Researcher: The target is a candidate secreted effector protein from Blumeria hordei: MKFFSSASTAALTCLLSLVPVAHGEPYFKCTQNTIFTMAELQRDKVYFLETNAKHGDPLGPNGEAYPTHRYSMIPNRGYTTTYLFQLVDEAPTFRVFEKQSREFYPCNLIEN

The starting antibody Fv, numbered sequentially along its heavy (H:) and light (L:) chains, is: VH: QVQLVQSGGGVVQPGRSLKLSCLASGYIFGDSSMNWVKQRPGRGLEWIGRIEAQLDIIHYNQDFKDRFTISRDKSKNTLYLQMNSLRPEDTAVYYCARNKNGPAADWGQGTLVTVSS VL: DIQMTQSPSTLSASVGDRVTITCKASENVYRSVSWYQQKPGKAPKLLIYGASTLQTGVPSRFSGSGSGTDFTLTISSLQPDDFATYYCGQKSWSSDTFGQGTKVEVK

In silico complex, binder last:
Amino acid sequence: MKFFSSASTAALTCLLSLVPVAHGEPYFKCTQNTIFTMAELQRDKVYFLETNAKHGDPLGPNGEAYPTHRYSMIPNRGYTTTYLFQLVDEAPTFRVFEKQSREFYPCNLIEN
Amino acid sequence: QVQLVQSGGGVVQPGRSLKLSCLASGYIFGDSSMNWVKQRPGRGLEWIGRIEAQLDIIHYNQDFKDRFTISRDKSKNTLYLQMNSLRPEDTAVYYCARNKNGPAADWGQGTLVTVSS
Amino acid sequence: DIQMTQSPSTLSASVGDRVTITCKASENVYRSVSWYQQKPGKAPKLLIYGASTLQTGVPSRFSGSGSGTDFTLTISSLQPDDFATYYCGQKSWSSDTFGQGTKVEVK
Repeated sequence: MKFFSSASTAALTCLLSLVPVAHGEPYFKCTQNTIFTMAELQRDKVYFLETNAKHGDPLGPNGEAYPTHRYSMIPNRGYTTTYLFQLVDEAPTFRVFEKQSREFYPCNLIEN
Repeated sequence: QVQLVQSGGGVVQPGRSLKLSCLASGYIFGDSSMNWVKQRPGRGLEWIGRIEAQLDIIHYNQDFKDRFTISRDKSKNTLYLQMNSLRPEDTAVYYCARNKNGPAADWGQGTLVTVSS
Repeated sequence: DIQMTQSPSTLSASVGDRVTITCKASENVYRSVSWYQQKPGKAPKLLIYGASTLQTGVPSRFSGSGSGTDFTLTISSLQPDDFATYYCGQKSWSSDTFGQGTKVEVK
């Protein structure tokens, strides 16, 4: 079994995003019914690195760059879509964005 | 109303240990990162470390990481600073502080620690 | 790692003066700079975060500017309540650094 690098392990997260969300579990909803659960983001926290942040990424309210993870997949429509995940230091701990036309758009946090 | 009420200070001899407490109220305790900050008499502010919101990863100023330990007990809404092998230069006021919108926005009243023989 | 150098160390001023305090970071900190006010025997009070955003309840005579490495706190018309020590601070994910402080005192 080969070890995955942080850039290559995003495919494992895709399998979890296809599973129906458990009742009451918070998740981020992006377009095309793509979801990322809070639990899977927490399991993937090791991939959030300060060195992955790039110029043009969304900044925090204090004007800082955050530890970042990037993930690309082909959702239901057959288009490669890039997702950006940031680790922030207050609840709800993560920010999730979908890249469209060179811009990042926030995915909606859904809580019950 | 956010409140951070500090305790546990006092006068101790060099080489001893002391545990400072910071009791938090007015917010969900685990939802914010929290810091400890040192200020020697007549001196500036010196960051000791931070515990991250929810994930509880701890970051230390390298000058303190060998003798000081940060922890928190969510069931007691209390942040702790364990200080070991105390030295005279550790004589200071110690602040706990809660991060909001990035930086430390809410501060405790400070706890004086005096290390002398 | 990241050092914050404040100047001046001490500043004598009169009520009504425009006061400017500067802070220089040893490397790019984007806009992740905050300003604090501290009076003797009291905890620091956050004035400005994100280089230029005023904390709730802080008077509008306080303002901040800068990005990258050079940052400024300005008090447009000094009031009696403003005699205090001021600190800049930078926040990165894994560490914080404060400037050495600037004491603003009665001329």

Modeller: All structures and binding effects here are computed, not measured.

Researcher: What does the first trial, L:Ser32→Gly in CDR-L1, do?

Modeller: The modelled interaction gets much weaker. L:Ser32 hydrogen-bonds to target Asn62 through both backbone and side chain, and rests against Glu64. Glycine removes the hydroxyl and may loosen the loop, though the variant has no reliable placement to confirm this.

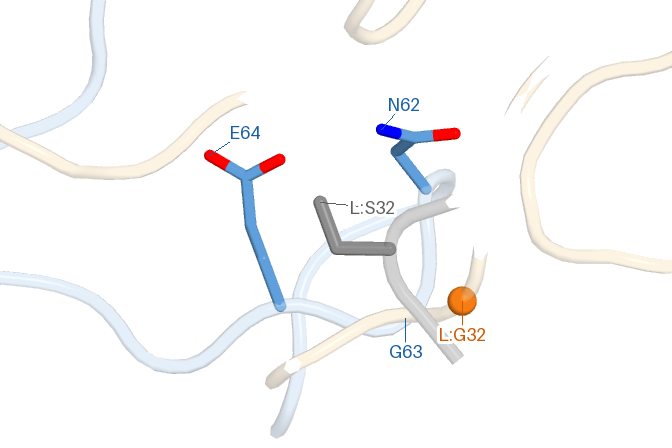
L:Ser32→Gly overlaid on the parent's pose near target Asn62, Gly63 and Glu64, with the old side chain gray, the new one orange and target residues blue. In every panel, a dashed line is a polar contact in that particular model; the discussion ignores those that don't recur across predictions.

Researcher: And H:Gln54→Phe in CDR-H2?

Modeller: It is predicted to bind far worse. The glutamine lies against target Thr93, and a rigid aromatic ring may suit that small polar neighbour poorly. Where the variant would sit is uncertain.

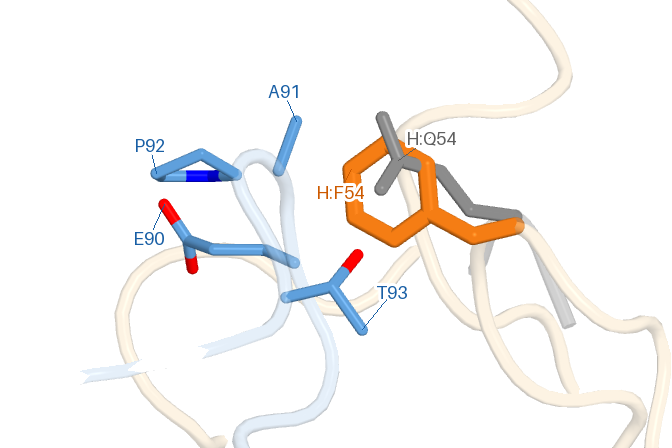
H:Gln54→Phe overlaid on the parent's pose, with target residues Glu90 to Thr93.

Researcher: How does L:Ser94→Asp fare in CDR-L3?

Modeller: It is expected to be a much weaker binder. The serine only grazes target Glu50, but aspartate would bring a negative charge near that carboxylate. Repulsion is a plausible cause, although no dependable bound structure emerges.

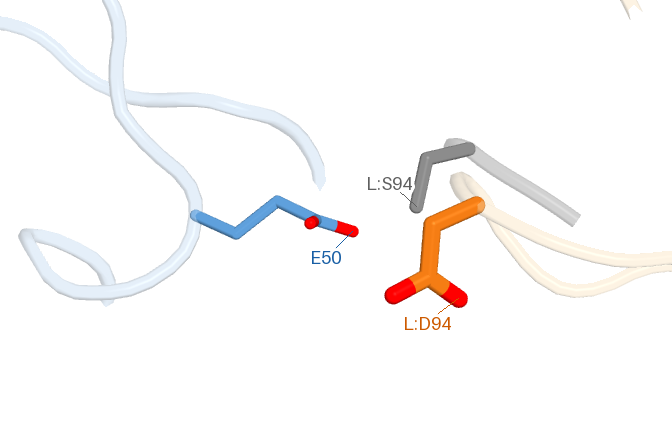
L:Ser94→Asp beside target Glu50.

Researcher: What about L:Gly50→Ile in CDR-L2?

Modeller: That substitution is predicted to be very damaging, and leaves the binding mode unresolved. The glycine backbone hydrogen-bonds to target Asn62. At such close range there is probably little room for a branched side chain.

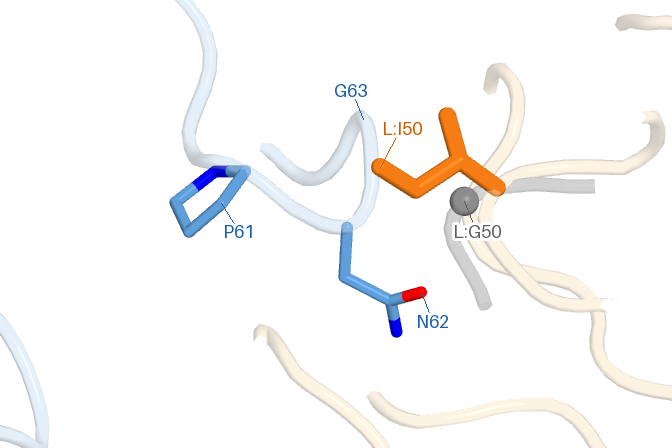
L:Gly50→Ile with target Pro61, Asn62 and Gly63.

Researcher: What happens with H:Ser33→Arg in CDR-H1?

Modeller: It is predicted to bind far more weakly. The serine sits against target Asp89, bonding to its backbone through both its own backbone and its hydroxyl. Arginine complements the charge but is likely too long for this snug site, and no convincing complex forms in the prediction.

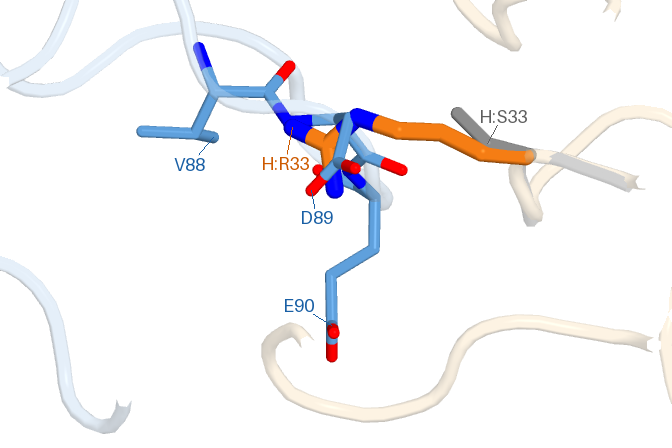
H:Ser33→Arg overlaid on the parent's pose near target Val88, Asp89 and Glu90.

Researcher: Back in CDR-L1, what does L:Ser32→Glu give?

Modeller: A much weaker modelled interaction, with no trustworthy geometry. Glutamate gives up the hydroxyl that bonds to target Asn62 and adds a negative charge beside Glu64. Together with the glycine result, this suggests that the site prefers a small, neutral side chain.

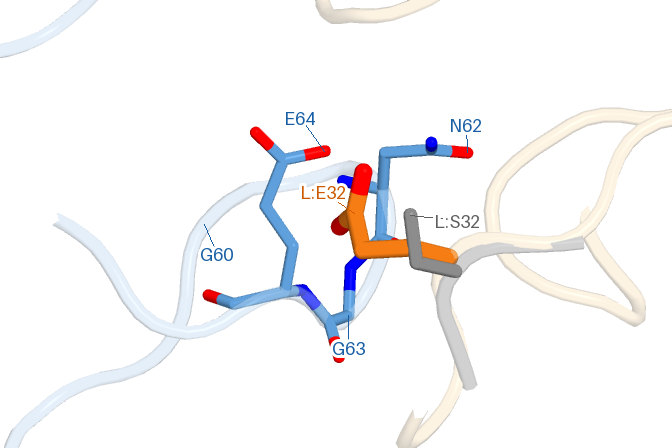
L:Ser32→Glu overlaid on the parent's pose, with target Gly60, Asn62, Gly63 and Glu64.

Researcher: And H:Arg50→Glu in CDR-H2?

Modeller: This variant is predicted to bind much worse, and cannot be placed with confidence. The arginine has only slight contact with target Asp89, but charges act over a distance. Reversing this one presumably turns attraction into repulsion.

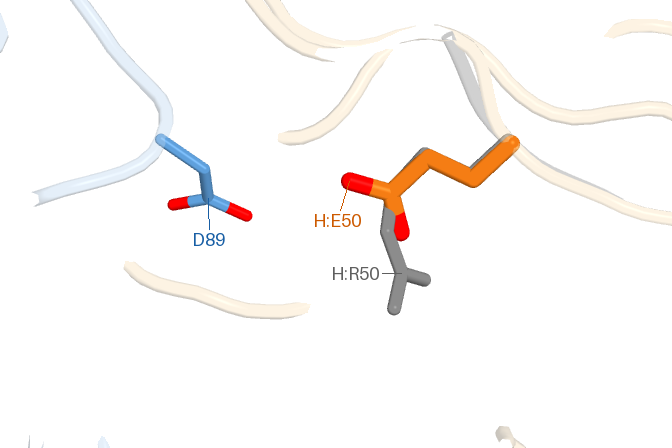
H:Arg50→Glu near target Asp89.

Researcher: How about H:Gly102→Ala in CDR-H3?

Modeller: The substitution is predicted to be severely damaging. The glycine just brushes target Asn62 and Glu90, and the variant's arrangement is unclear, so contacts explain little. The loop may need a backbone shape or clearance that only glycine allows.

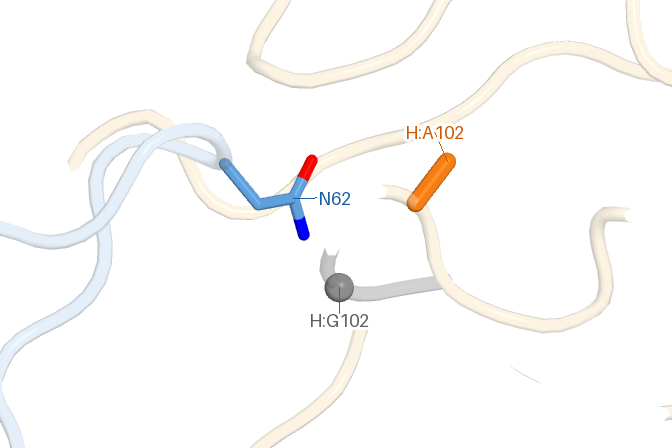
H:Gly102→Ala beside target Asn62.

Researcher: What comes of its neighbour, H:Asn101→Phe?

Modeller: It is expected to be a far weaker binder. The asparagine leans on target Pro61 while its backbone hydrogen-bonds to Glu90. An aromatic ring can stack on proline, but here its bulk may dislodge the loop. The prediction settles on no clear structure.

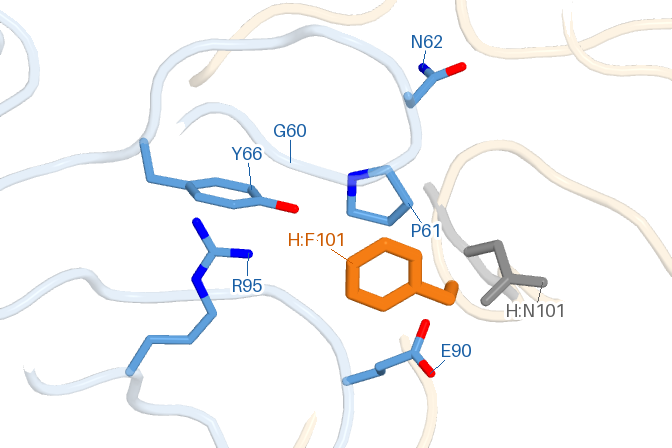
H:Asn101→Phe overlaid on the parent's pose among target residues including Pro61, Asn62, Tyr66, Glu90 and Arg95.

Researcher: What is the effect of H:Gln54→Gly?

Modeller: The modelled interaction weakens sharply, and the docking becomes uncertain. Glycine leaves no side chain to meet target Thr93. Since phenylalanine also fares badly, the position seems to need glutamine's combination of reach and polarity.

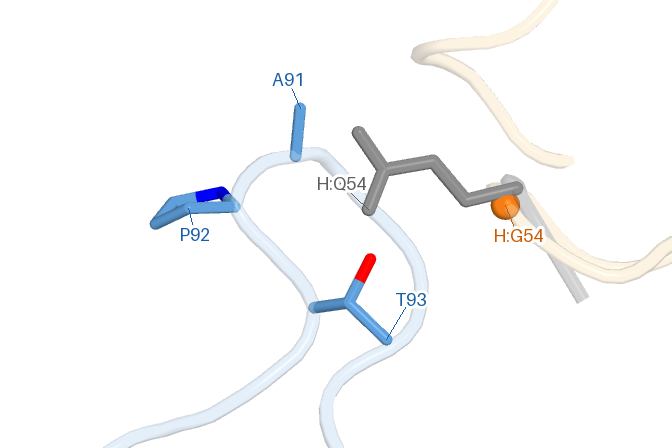
H:Gln54→Gly overlaid on the parent's pose near target Ala91, Pro92 and Thr93.

Researcher: And H:Ser33→Ala?

Modeller: It is predicted to bind more tightly, and becomes the parent sequence. Alanine keeps the backbone-to-backbone hydrogen bond with target Asp89, while losing the hydroxyl's bond and some packing. Elsewhere, L:Lys91 now packs against target Glu64. Considering arginine too, small size seems to matter more here than polarity, and a hydroxyl's hydrogen bond may not repay the cost of shedding its water.

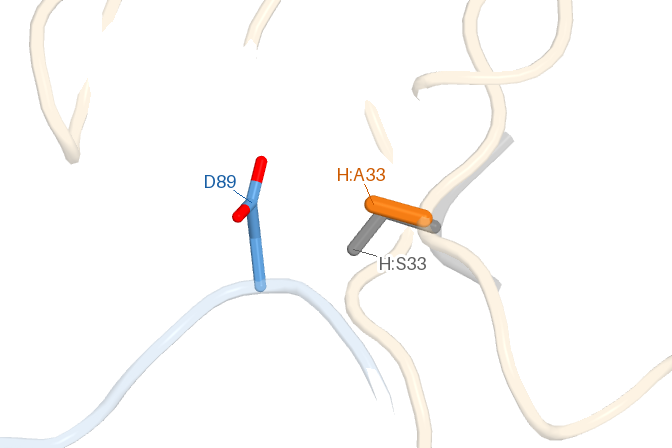
H:Ser33→Ala beside target Asp89.

Researcher: With that parent, what does H:Gly102→His do?

Modeller: It is predicted to bind far worse. The glycine lies lightly against target Asn62, Glu64, Asp89 and Glu90, whereas histidine skims only Asn62. H:Gln54 gains contact with target Ala91, and the L:Trp93 backbone gains a hydrogen bond to target Glu50, but these do not compensate. As with alanine, a side chain probably disturbs how CDR-H3 fits between the two target loops.

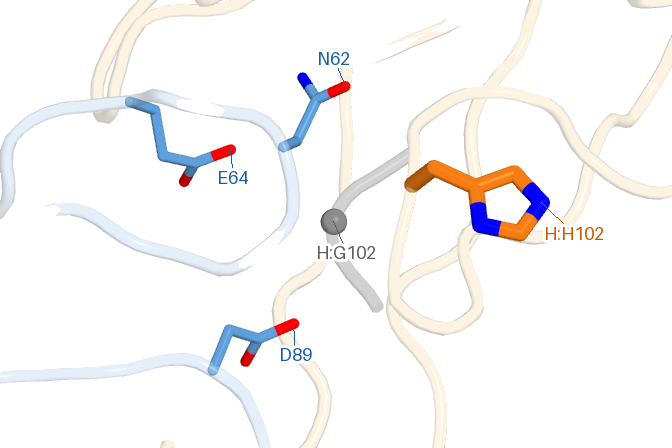
H:Gly102→His with target Asn62, Glu64 and Asp89.

Researcher: How does L:Tyr30→Leu fare in CDR-L1?

Modeller: This substitution is predicted to be advantageous, so it joins H:Ser33→Ala in the parent sequence. Tyrosine packs against target Ala65, while leucine makes only glancing contact with Leu59, Gly63, Glu64 and Ala65. That does not clearly explain the gain, though a smaller hydrophobic group may settle more easily along this loop.

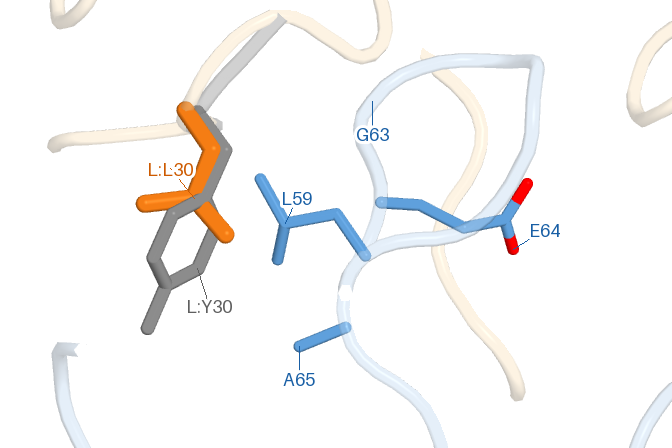
L:Tyr30→Leu with target Leu59, Gly63, Glu64 and Ala65.

Researcher: What about H:Ala53→Gly in CDR-H2?

Modeller: The modelled interaction gets stronger, and the substitution is carried into the parent sequence. The alanine's contact with target Glu90 disappears, and glycine makes no lasting contact of its own. However, H:Arg50 now forms a salt bridge with target Asp89, H:Glu52 packs against that same aspartate, and H:Leu55 meets target Gln42 in a helix. The L:Gly50 hydrogen bond to target Asn62 is lost. Removing the methyl group probably lets CDR-H2 shift so that neighbouring residues engage better.

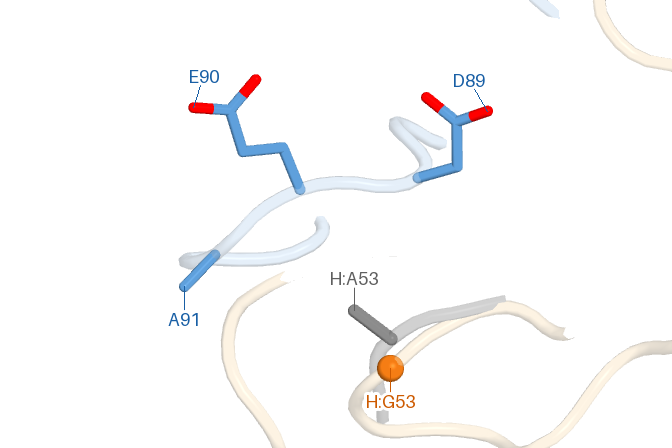
H:Ala53→Gly near target Asp89, Glu90 and Ala91.

Researcher: And L:Lys91→Tyr in CDR-L3?

Modeller: It is predicted to bind much more weakly, with no credible bound arrangement. The lysine forms salt bridges to target Glu64 and Asp89, one on each loop. Tyrosine cannot supply that positive charge, which likely leaves both acids less well compensated.

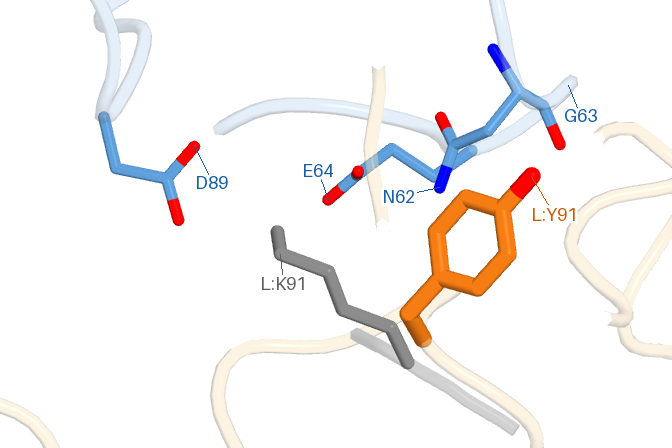
L:Lys91→Tyr overlaid on the parent's pose, with target Asn62, Gly63, Glu64 and Asp89.

Researcher: What does H:Asp31→Gly do in CDR-H1?

Modeller: It is expected to be a much weaker binder. The aspartate rests on target Ala91, and their backbones share a hydrogen bond. Glycine could keep that bond in principle, so lost packing or a floppier loop may be responsible. The variant's structure is too uncertain to tell.

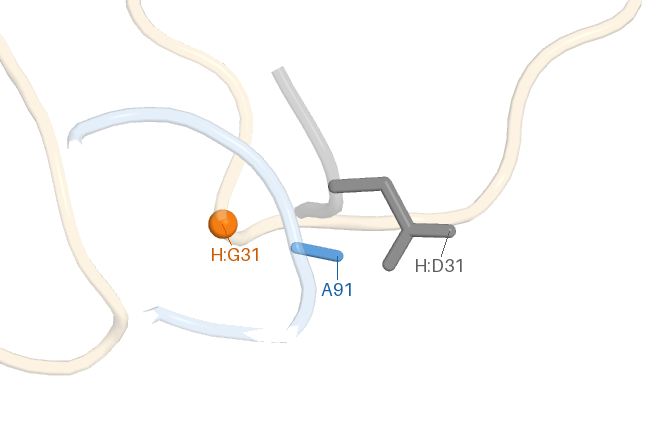
H:Asp31→Gly overlaid on the parent's pose beside target Ala91.

Researcher: And H:Asn101→Leu?

Modeller: It is predicted to be highly damaging, and yields no reliable complex. Leucine is close to asparagine in size, so bulk alone seems an unlikely explanation. Both it and phenylalanine lack the polar amide, which may help shape the loop for its contacts with target Pro61 and Glu90.

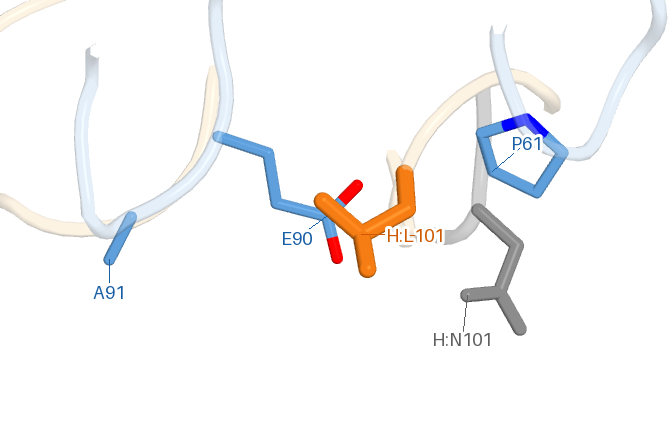
H:Asn101→Leu overlaid on the parent's pose near target Pro61, Glu90 and Ala91.

Researcher: Which design is best overall?

Modeller: The one combining H:Ser33→Ala, L:Tyr30→Leu and H:Ala53→Gly. It is predicted to bind far better than the starting antibody, with a confidently modelled interface.

Its sequence is: VH: QVQLVQSGGGVVQPGRSLKLSCLASGYIFGDSAMNWVKQRPGRGLEWIGRIEGQLDIIHYNQDFKDRFTISRDKSKNTLYLQMNSLRPEDTAVYYCARNKNGPAADWGQGTLVTVSS VL: DIQMTQSPSTLSASVGDRVTITCKASENVLRSVSWYQQKPGKAPKLLIYGASTLQTGVPSRFSGSGSGTDFTLTISSLQPDDFATYYCGQKSWSSDTFGQGTKVEVK

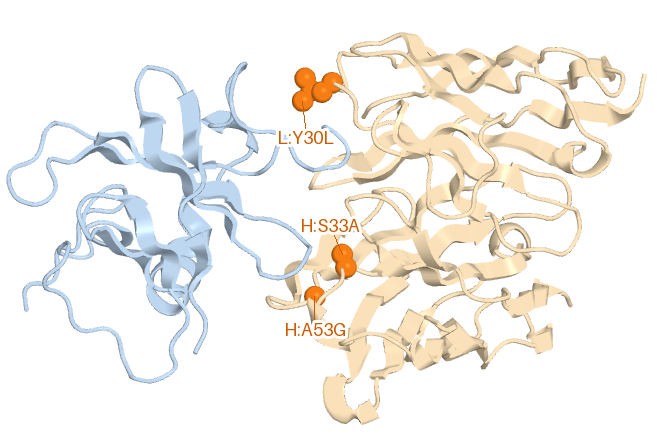
The whole final complex, with the target pale blue, the binder pale orange and side chains that differ from the start as orange spheres.

Researcher: What does this target want from a binder?

Modeller: The predictions favor a binder that grips two acidic loops, around Asn62 to Glu64 and Asp89 to Thr93, using positive charges and close backbone contact. L:Lys91 bridges target Glu64 and Asp89, H:Arg50 pairs with Asp89, and H:Lys100 pairs with Glu90. The backbones of H:Asp31, H:Ala33, H:Asn101 and L:Arg31 hydrogen-bond to target Ala91, Asp89, Glu90 and Gly63, respectively.

Around these, L:Trp93 covers target Glu50, Pro67 and Leu87 to Asp89, while L:Tyr49 and H:Pro103 flank Asn62. H:Leu55 meets Gln42 and Thr93, and L:Leu30 lies on Ala65. The tryptophan, tyrosine, proline, H:Leu55, H:Lys100 and L:Arg31 are untested by substitution.

The favored side chains are small at the tight positions: alanine at H:33, serine at L:32, and glycine at H:53, H:102 and L:50. Polar amides are preferred at H:101 and at H:54, which hydrogen-bonds to target Thr93 in the final design. The predictions argue against adding bulk at the tight sites, placing new acids near target Glu50, Glu64 or Asp89, and removing the charge at L:91. All three retained substitutions shrink a side chain, but shrinking is no general rule, since glycine at L:32, H:31 or H:54 is predicted to weaken binding greatly.